# A nanobody against a MerR-type regulator domain

The target was the MerR-type helix-turn-helix transcription regulator domain from Desulfonema limicola.

Target sequence: MKKNDYGIGEVTHLTGVTIKQLRYWEEKNLIPKPERIVCGERAYRRYDEELLKLISTMKKLIDEGMTVSGASKKAQEIITDEEIKNMEVKNDA

Starting nanobody, numbered sequentially along the chain: EVQLVESGGGVVQPGGSLRLSCVASRIISNLWLIAWYRQTPGNQRDWLATIQQFSGNKYADSVKGRFTVSRDNAKNTVYLQMNSLRPEDTALYYCRDILRNYWGQGTLVTVSS

A model of the two together, with the target as the first chain:
Amino acid sequence: MKKNDYGIGEVTHLTGVTIKQLRYWEEKNLIPKPERIVCGERAYRRYDEELLKLISTMKKLIDEGMTVSGASKKAQEIITDEEIKNMEVKNDA
Amino acid sequence: EVQLVESGGGVVQPGGSLRLSCVASRIISNLWLIAWYRQTPGNQRDWLATIQQFSGNKYADSVKGRFTVSRDNAKNTVYLQMNSLRPEDTALYYCRDILRNYWGQGTLVTVSS
Repeated sequence: MKKNDYGIGEVTHLTGVTIKQLRYWEEKNLIPKPERIVCGERAYRRYDEELLKLISTMKKLIDEGMTVSGASKKAQEIITDEEIKNMEVKNDA
Repeated sequence: EVQLVESGGGVVQPGGSLRLSCVASRIISNLWLIAWYRQTPGNQRDWLATIQQFSGNKYADSVKGRFTVSRDNAKNTVYLQMNSLRPEDTALYYCRDILRNYWGQGTLVTVSS
């Protein structure tokens, strides 16, 4: 049904992270590599909702003064802790 | 859809050890935030452990000290080393990519004398 993925231009619009920054973060393994799809002669980056959340969280932390590598680590910890807490709540059922 | 493939399950005596593997297809490419779960019949999936890219791994209290997660990036594989196995560890074991919400199909571990 509805796609929950975004192109690199949409990600820059939604988050304020530049195309150069996104490519750099990917190259330096500061974010997971997005999936690629072939469209015509080229492959394009597709970012899903979860990756967009990671990128947005990193941007906010960086704007608050954190280094890029520190923001990557902290954003991952935030997401991990949310998932663990969600699973612990389900265990009560 | 891209899938994860678990392997390494089997039948083992109490006190024994097994190592489970979680391999992603080339389409997933990265195993950044991988978690292991298990499920017994009639119960919900229980979280066991999570491996993180840059931070220390996390473990449920029920397996802390007995289970260890590790990764081999060259093989795009995450492992769950299970030691000192008990009959209550008998379950279907799953890996999950948290950032992409992908699940494997599971590998069965039976701990029985």

Every structure was computed, and each effect on binding reflects a prediction of the interface, not a measurement.

## The CDR2 and CDR3 contacts

The first mutant combined K to N at position 58 with L to H at position 99. The binder's K58 had formed a salt bridge with target D81 and lain against T80 and I84, while its L99 had rested on target P32 and I79. The mutant ranked worse, and its placement was uncertain. Losing a charge pair or making a hydrophobic contact more polar could each explain this.

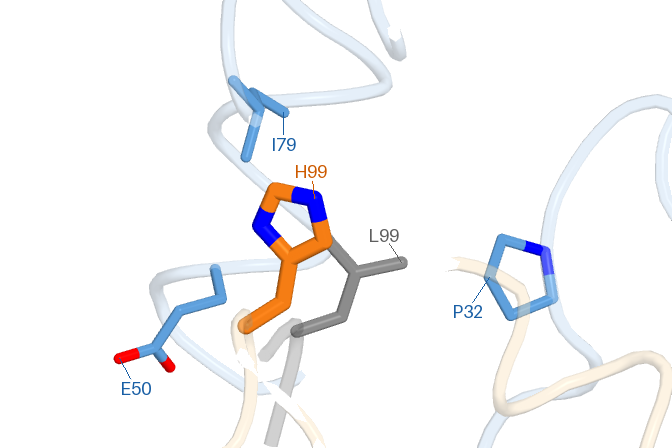
L to H at position 99, laid onto the earlier pose near target P32, E50 and I79, with the old side chain gray, the new one orange and target residues blue. Here and below, any dashes link polar atoms that lie close in one sampled model; some don't hold up in repeat predictions, and the text doesn't count them.

Next came S to W at position 55 and R to Y at position 100. The serine had hydrogen-bonded to target E77, and the arginine to the backbone of target K33. The modelled interface deteriorated, leaving no reliable pose. Tryptophan may have been too bulky for the serine's polar site, though the pairing obscured the cause.

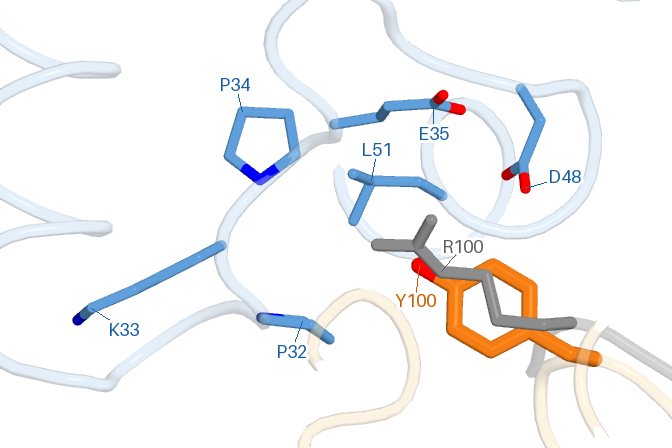
R to Y at position 100, with target P32, K33, P34, E35 and D48.

The replacement of Q to L at position 52, in CDR2, removed a glutamine that had touched and hydrogen-bonded to target T80. This mutant ranked higher and became the baseline, the design on which further replacements were made. Leucine only grazed target Q76, E77 and T80, but the binder's F54 gained contact with target L30 and its W103 with M87, while S55 and R58's precursor K58 lost some packing. The benefit may have come from a resettling of the interface.

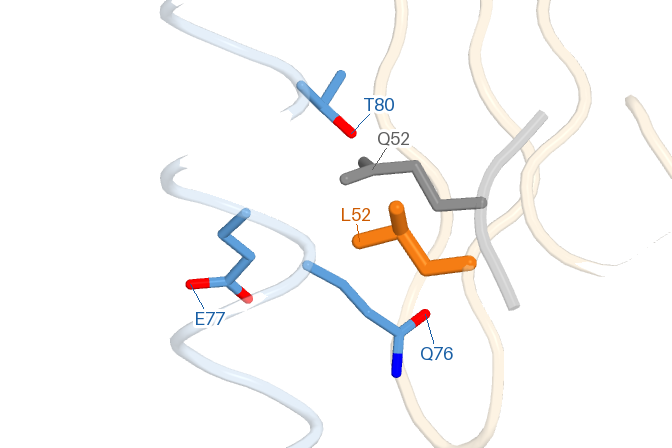
Q to L at position 52, with target Q76, E77 and T80.

## Between the target's loop and helix

L to R at position 33, in CDR1, was paired with F to W at position 54, in CDR2. The leucine had leaned on target Q76 in the helix, and the phenylalanine on target N29 and L30 in the loop. The pair ranked far lower, and no dependable binding arrangement emerged. Both side chains had grown, so crowding was a plausible cause.

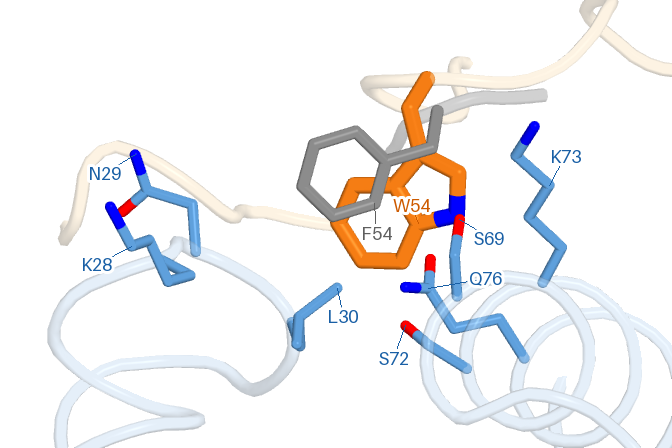
F to W at position 54, with target N29, L30, S72, K73 and Q76.

In CDR3, I to Y at position 98 altered a side chain that had lain against target E83. The mutant was predicted to bind more weakly. Tyrosine kept that contact and reached target I79, but the binder's W103 lost target M87. The larger ring may have been accommodated at the expense of the fit elsewhere.

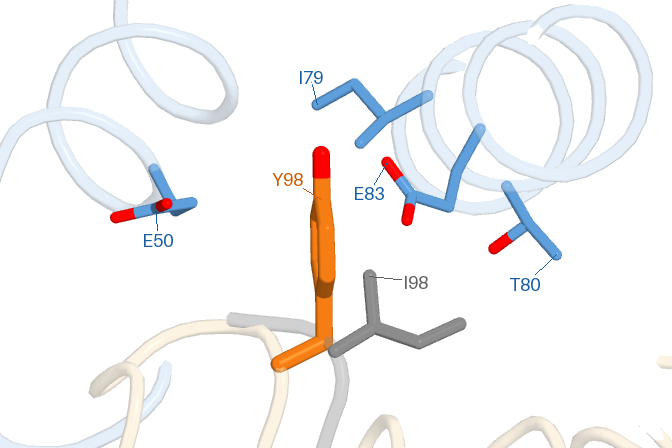
I to Y at position 98, with target E50, I79, T80 and E83.

With F to L at position 54, an aliphatic side chain took the place of the ring on target N29 and L30. The ranking was essentially unchanged, and the baseline was kept. Leucine turned to target K73, and the binder's W103 left target M87. An aromatic ring appeared dispensable here.

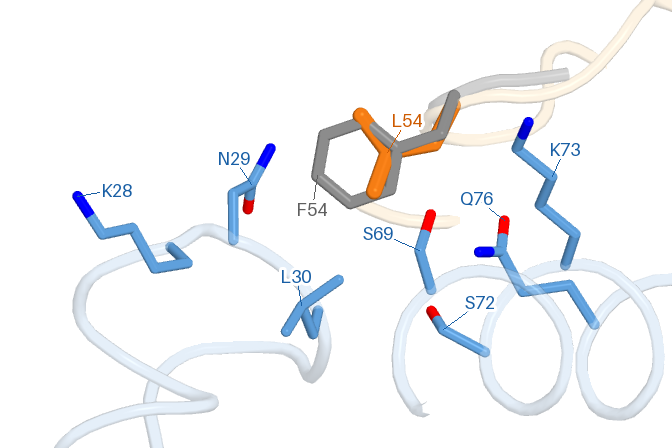
F to L at position 54, with target N29, L30, K73 and Q76.

Another mutant carried L to I at position 52 and F to Y at position 54. The leucine had brushed target Q76, E77 and T80, and the phenylalanine had covered target N29 and L30. It ranked about level with the baseline and was not adopted. Isoleucine met target Q76, while tyrosine stayed on L30 and hydrogen-bonded to the K28 backbone. The binder's I98 and W103 lost their contacts with target E83 and M87, perhaps offsetting any gain.

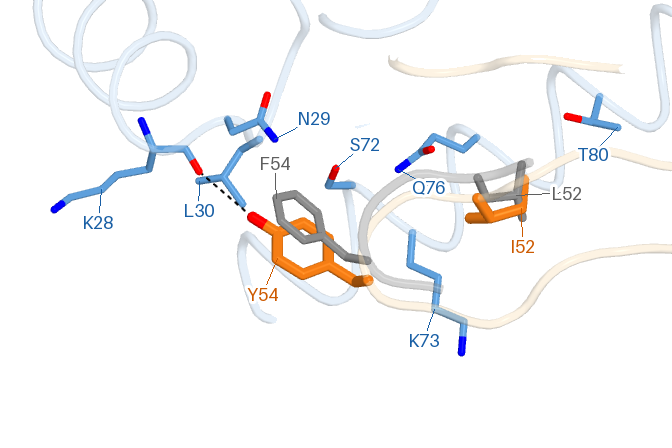
F to Y at position 54 and L to I at position 52, with target K28, N29, L30, Q76 and T80.

W to F at position 32, in CDR1, accompanied K to R at position 58. The tryptophan had spanned target N29, L30, I31, P32 and Q76, and the lysine had paired with target D81. The modelled interface improved, and both replacements entered the baseline. Phenylalanine kept the loop contacts but released Q76, while arginine kept the salt bridge and also lay on target I84. Hydrogen bonds appeared from binder N30 to target N29 and from binder Y37 to target E83, although F54 left target L30 and W103 left M87. The more compact ring or the longer cation could have been responsible.

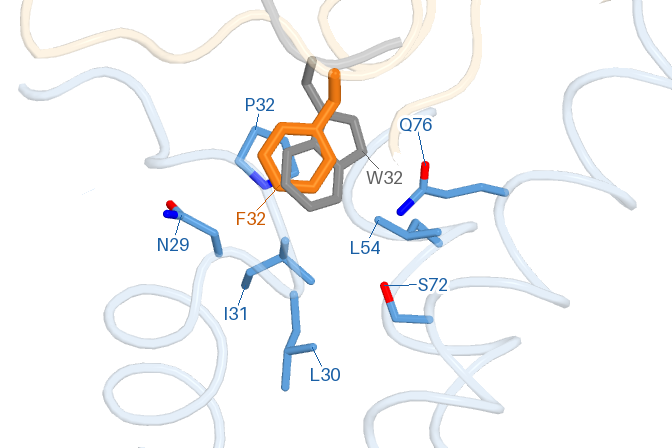
W to F at position 32, with target N29, L30, I31, P32 and Q76.

L to V at position 52 shortened a side chain that by then sat against target Q76, E77 and T80. The result ranked lower. Valine touched only Q76, suggesting that it was too short to cover this stretch of helix as leucine had.

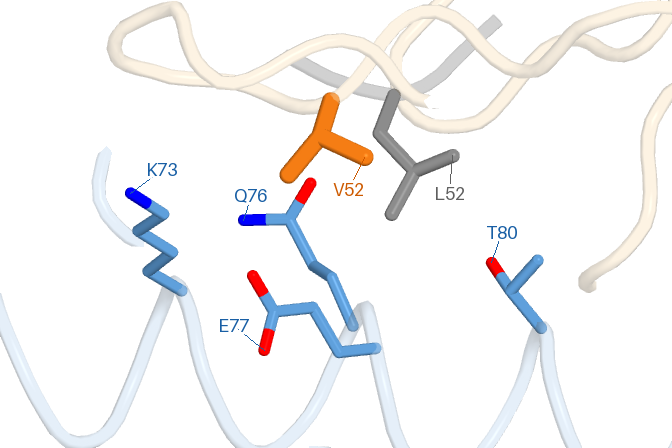
L to V at position 52, with target K73, Q76, E77 and T80.

## The surface around target P32

Q to T at position 53 was combined with L to R at position 99. The glutamine had hydrogen-bonded to the target's N29 backbone and, through its own backbone, to Q76. The leucine had nestled against target P32 and L54, with a backbone hydrogen bond to L51. Predicted binding was far weaker, and the pose was unresolved. Threonine may have fallen short of N29, or arginine may have brought charge into a hydrophobic patch.

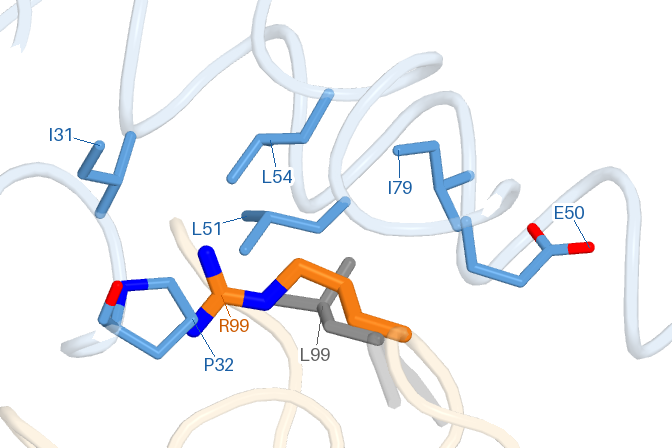
L to R at position 99, laid onto the earlier pose near target P32, L51, L54 and I79.

L to F at position 99 changed the same leucine, beside target P32 and L54, on its own. This mutant ranked worse. The ring contacted target E50, L54 and I79 but left P32, and the binder lost the hydrogen bonds from Y37 to target E83 and from S55 to target E77. Hydrophobicity alone seemed insufficient, with leucine's size and shape probably mattering too.

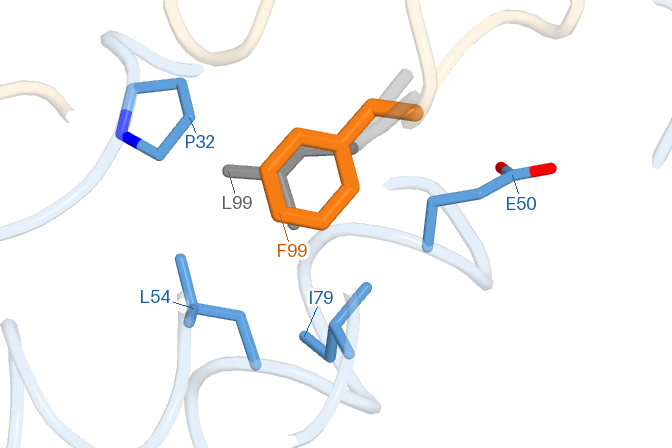
L to F at position 99, with target P32, E50, L54 and I79.

F to H at position 32 came with R to E at position 100. The phenylalanine had covered the target loop from N29 to P32, and the arginine had hydrogen-bonded to the target's K33 backbone and, through its own backbone, to K3. The modelled interface deteriorated sharply, and the binder could not be placed with confidence. Histidine offered a more polar ring, and glutamate may have been repelled by target E35 and D48.

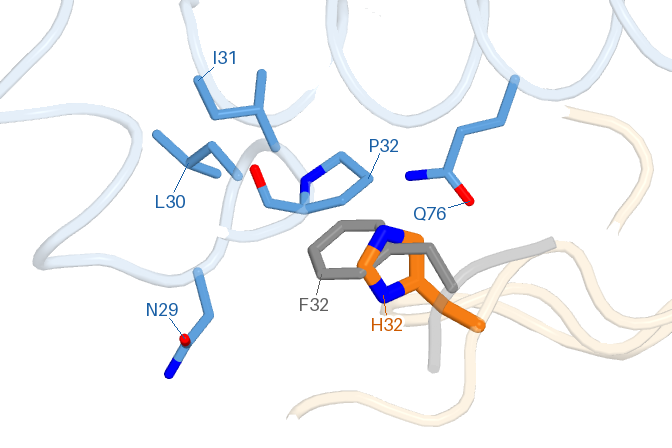
F to H at position 32, with target N29, L30, I31, P32 and Q76.

R to Y at position 100 was then made alone, replacing the arginine that bonded to target K3 and K33. The ranking barely moved, so arginine stayed. Tyrosine hydrogen-bonded to the target backbone at K33 and E35 and lay against P34, E35 and D48, while binder L33 lost target Q76. A positive charge therefore seemed optional. This also pointed to tryptophan at position 55 as the likelier problem in the earlier pair, although the baseline had since changed.

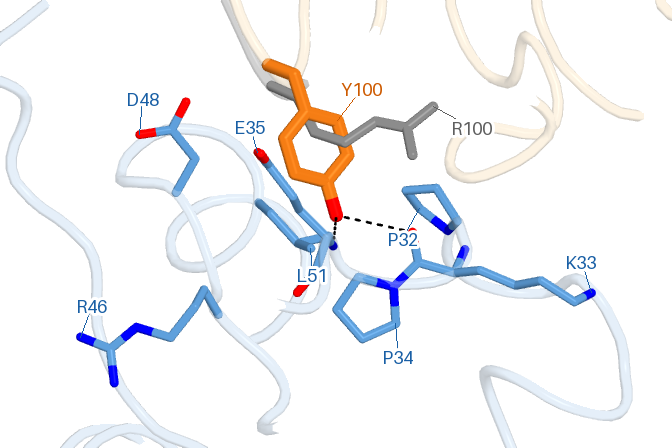
R to Y at position 100, with target K33, P34, E35 and D48.

In the next mutant, F to K at position 32 replaced the ring on target N29 to P32, and R to Y at position 58 replaced the partner of target D81 and I84. It ranked far worse and yielded no trustworthy pose. A hydrophobic contact and a salt bridge had been given up together, and either loss might have sufficed.

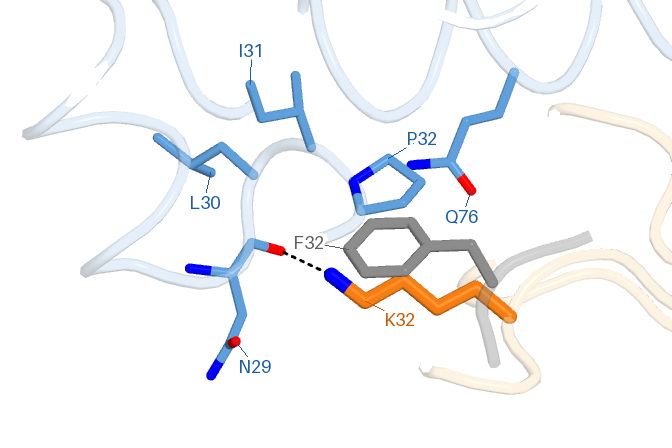
F to K at position 32, with target N29, L30, I31, P32 and Q76.

## The helix face from K73 to E83

I to T at position 28, in CDR1, was joined with I to V at position 98. The first isoleucine had made no persistent target contact, and the second had only skimmed target E50 and I79. The mutant was predicted to bind more tightly and became the baseline. Threonine also lacked a lasting contact, whereas valine settled on target E83. The hydrogen bonds from binder Y37 to target E83 and from the Q53 backbone to target Q76 disappeared. A smaller residue at 98 may have fitted more easily, consistent with the tyrosine result, but position 28 could also have contributed.

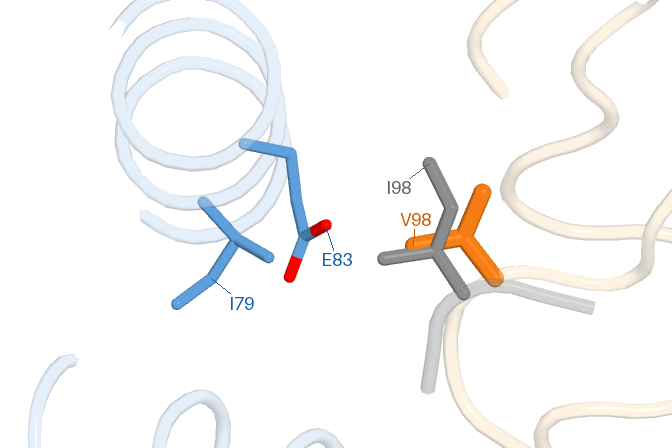
I to V at position 98, with target I79 and E83.

L to P at position 33 replaced a leucine lying on target Q76 and I79. The mutant ranked better, and proline was carried forward. It touched only Q76, but binder L31 reached target N29, Y37 regained its hydrogen bond to target E83, and L99 exchanged target L54 for Q76. Proline restricts the backbone and may have held CDR1 in a favorable shape.

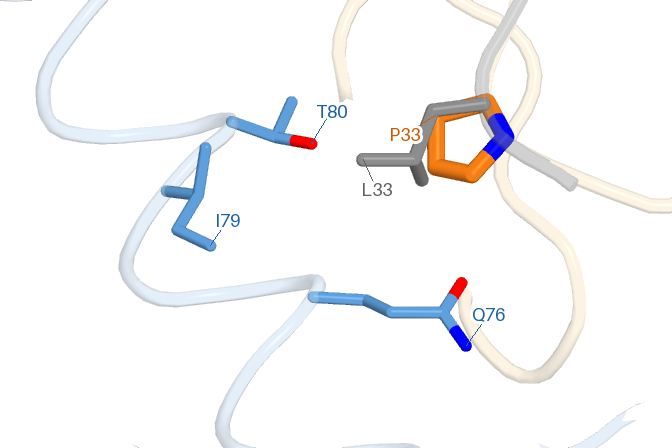
L to P at position 33, with target Q76, I79 and T80.

F to W at position 54 enlarged a ring that had bridged target L30 and K73. The modelled interface deteriorated greatly. Tryptophan retained only K73, and although binder F32 gained target Q76, Q53 lost its hydrogen bonds to target N29 and Q76. Since leucine and tyrosine had been tolerated earlier, the broad indole probably disturbed its neighbor, and it may also have harmed the pair with arginine at 33.

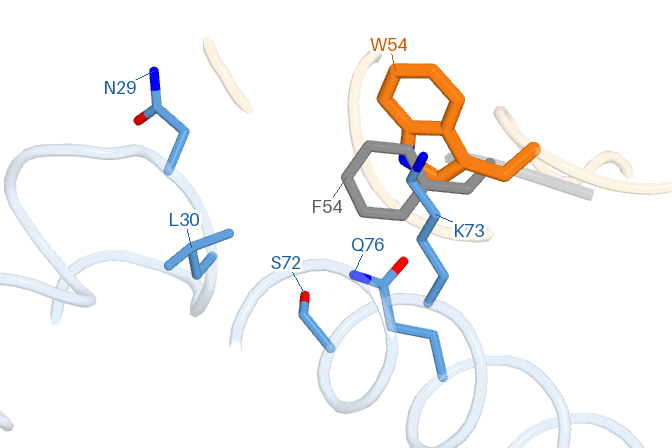
F to W at position 54, with target N29, L30, S72, K73 and Q76.

## The interface as a whole

The best design carried T28, F32, P33, L52, R58 and V98. It ranked far higher than the starting nanobody, and its interface was predicted with confidence.

Final sequence: EVQLVESGGGVVQPGGSLRLSCVASRITSNLFPIAWYRQTPGNQRDWLATILQFSGNRYADSVKGRFTVSRDNAKNTVYLQMNSLRPEDTALYYCRDVLRNYWGQGTLVTVSS

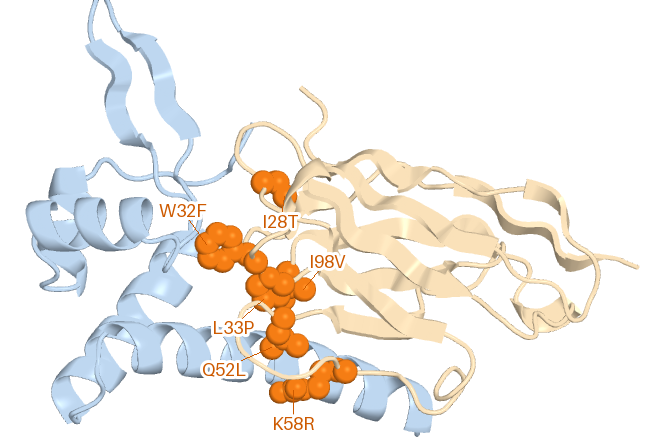
The final complex, with the target pale blue, the binder pale orange and side chains that differ from the start as orange spheres.

The predictions favored moderately sized hydrophobic side chains against the target's loop and helix. On the binder, these were phenylalanine at 32 over target N29 to P32, proline at 33 against Q76, leucine at 52 along E77 and T80, and leucine at 99 on P32, Q76 and I79. Position 54 accepted phenylalanine, leucine or tyrosine, and a small aliphatic residue appeared to suit 98.

Polar contacts complemented this packing. Binder R58 paired with target D81, R96 with E83, R26 with E35 and R100 with D48, though tyrosine served about as well at 100. Binder Q53 hydrogen-bonded to target N29 and Q76, and S55 to E77, while framework Y37 and W47 rested on target M87 and I84.

The clearest things to avoid were tryptophan at 54, phenylalanine at 99, tyrosine at 98 and valine at 52. On the weaker evidence of paired replacements, the predictions also disfavored polar or charged residues at 32 and 99, arginine at 33, threonine at 53, bulk at 55, loss of the positive charge at 58 and an acid at 100.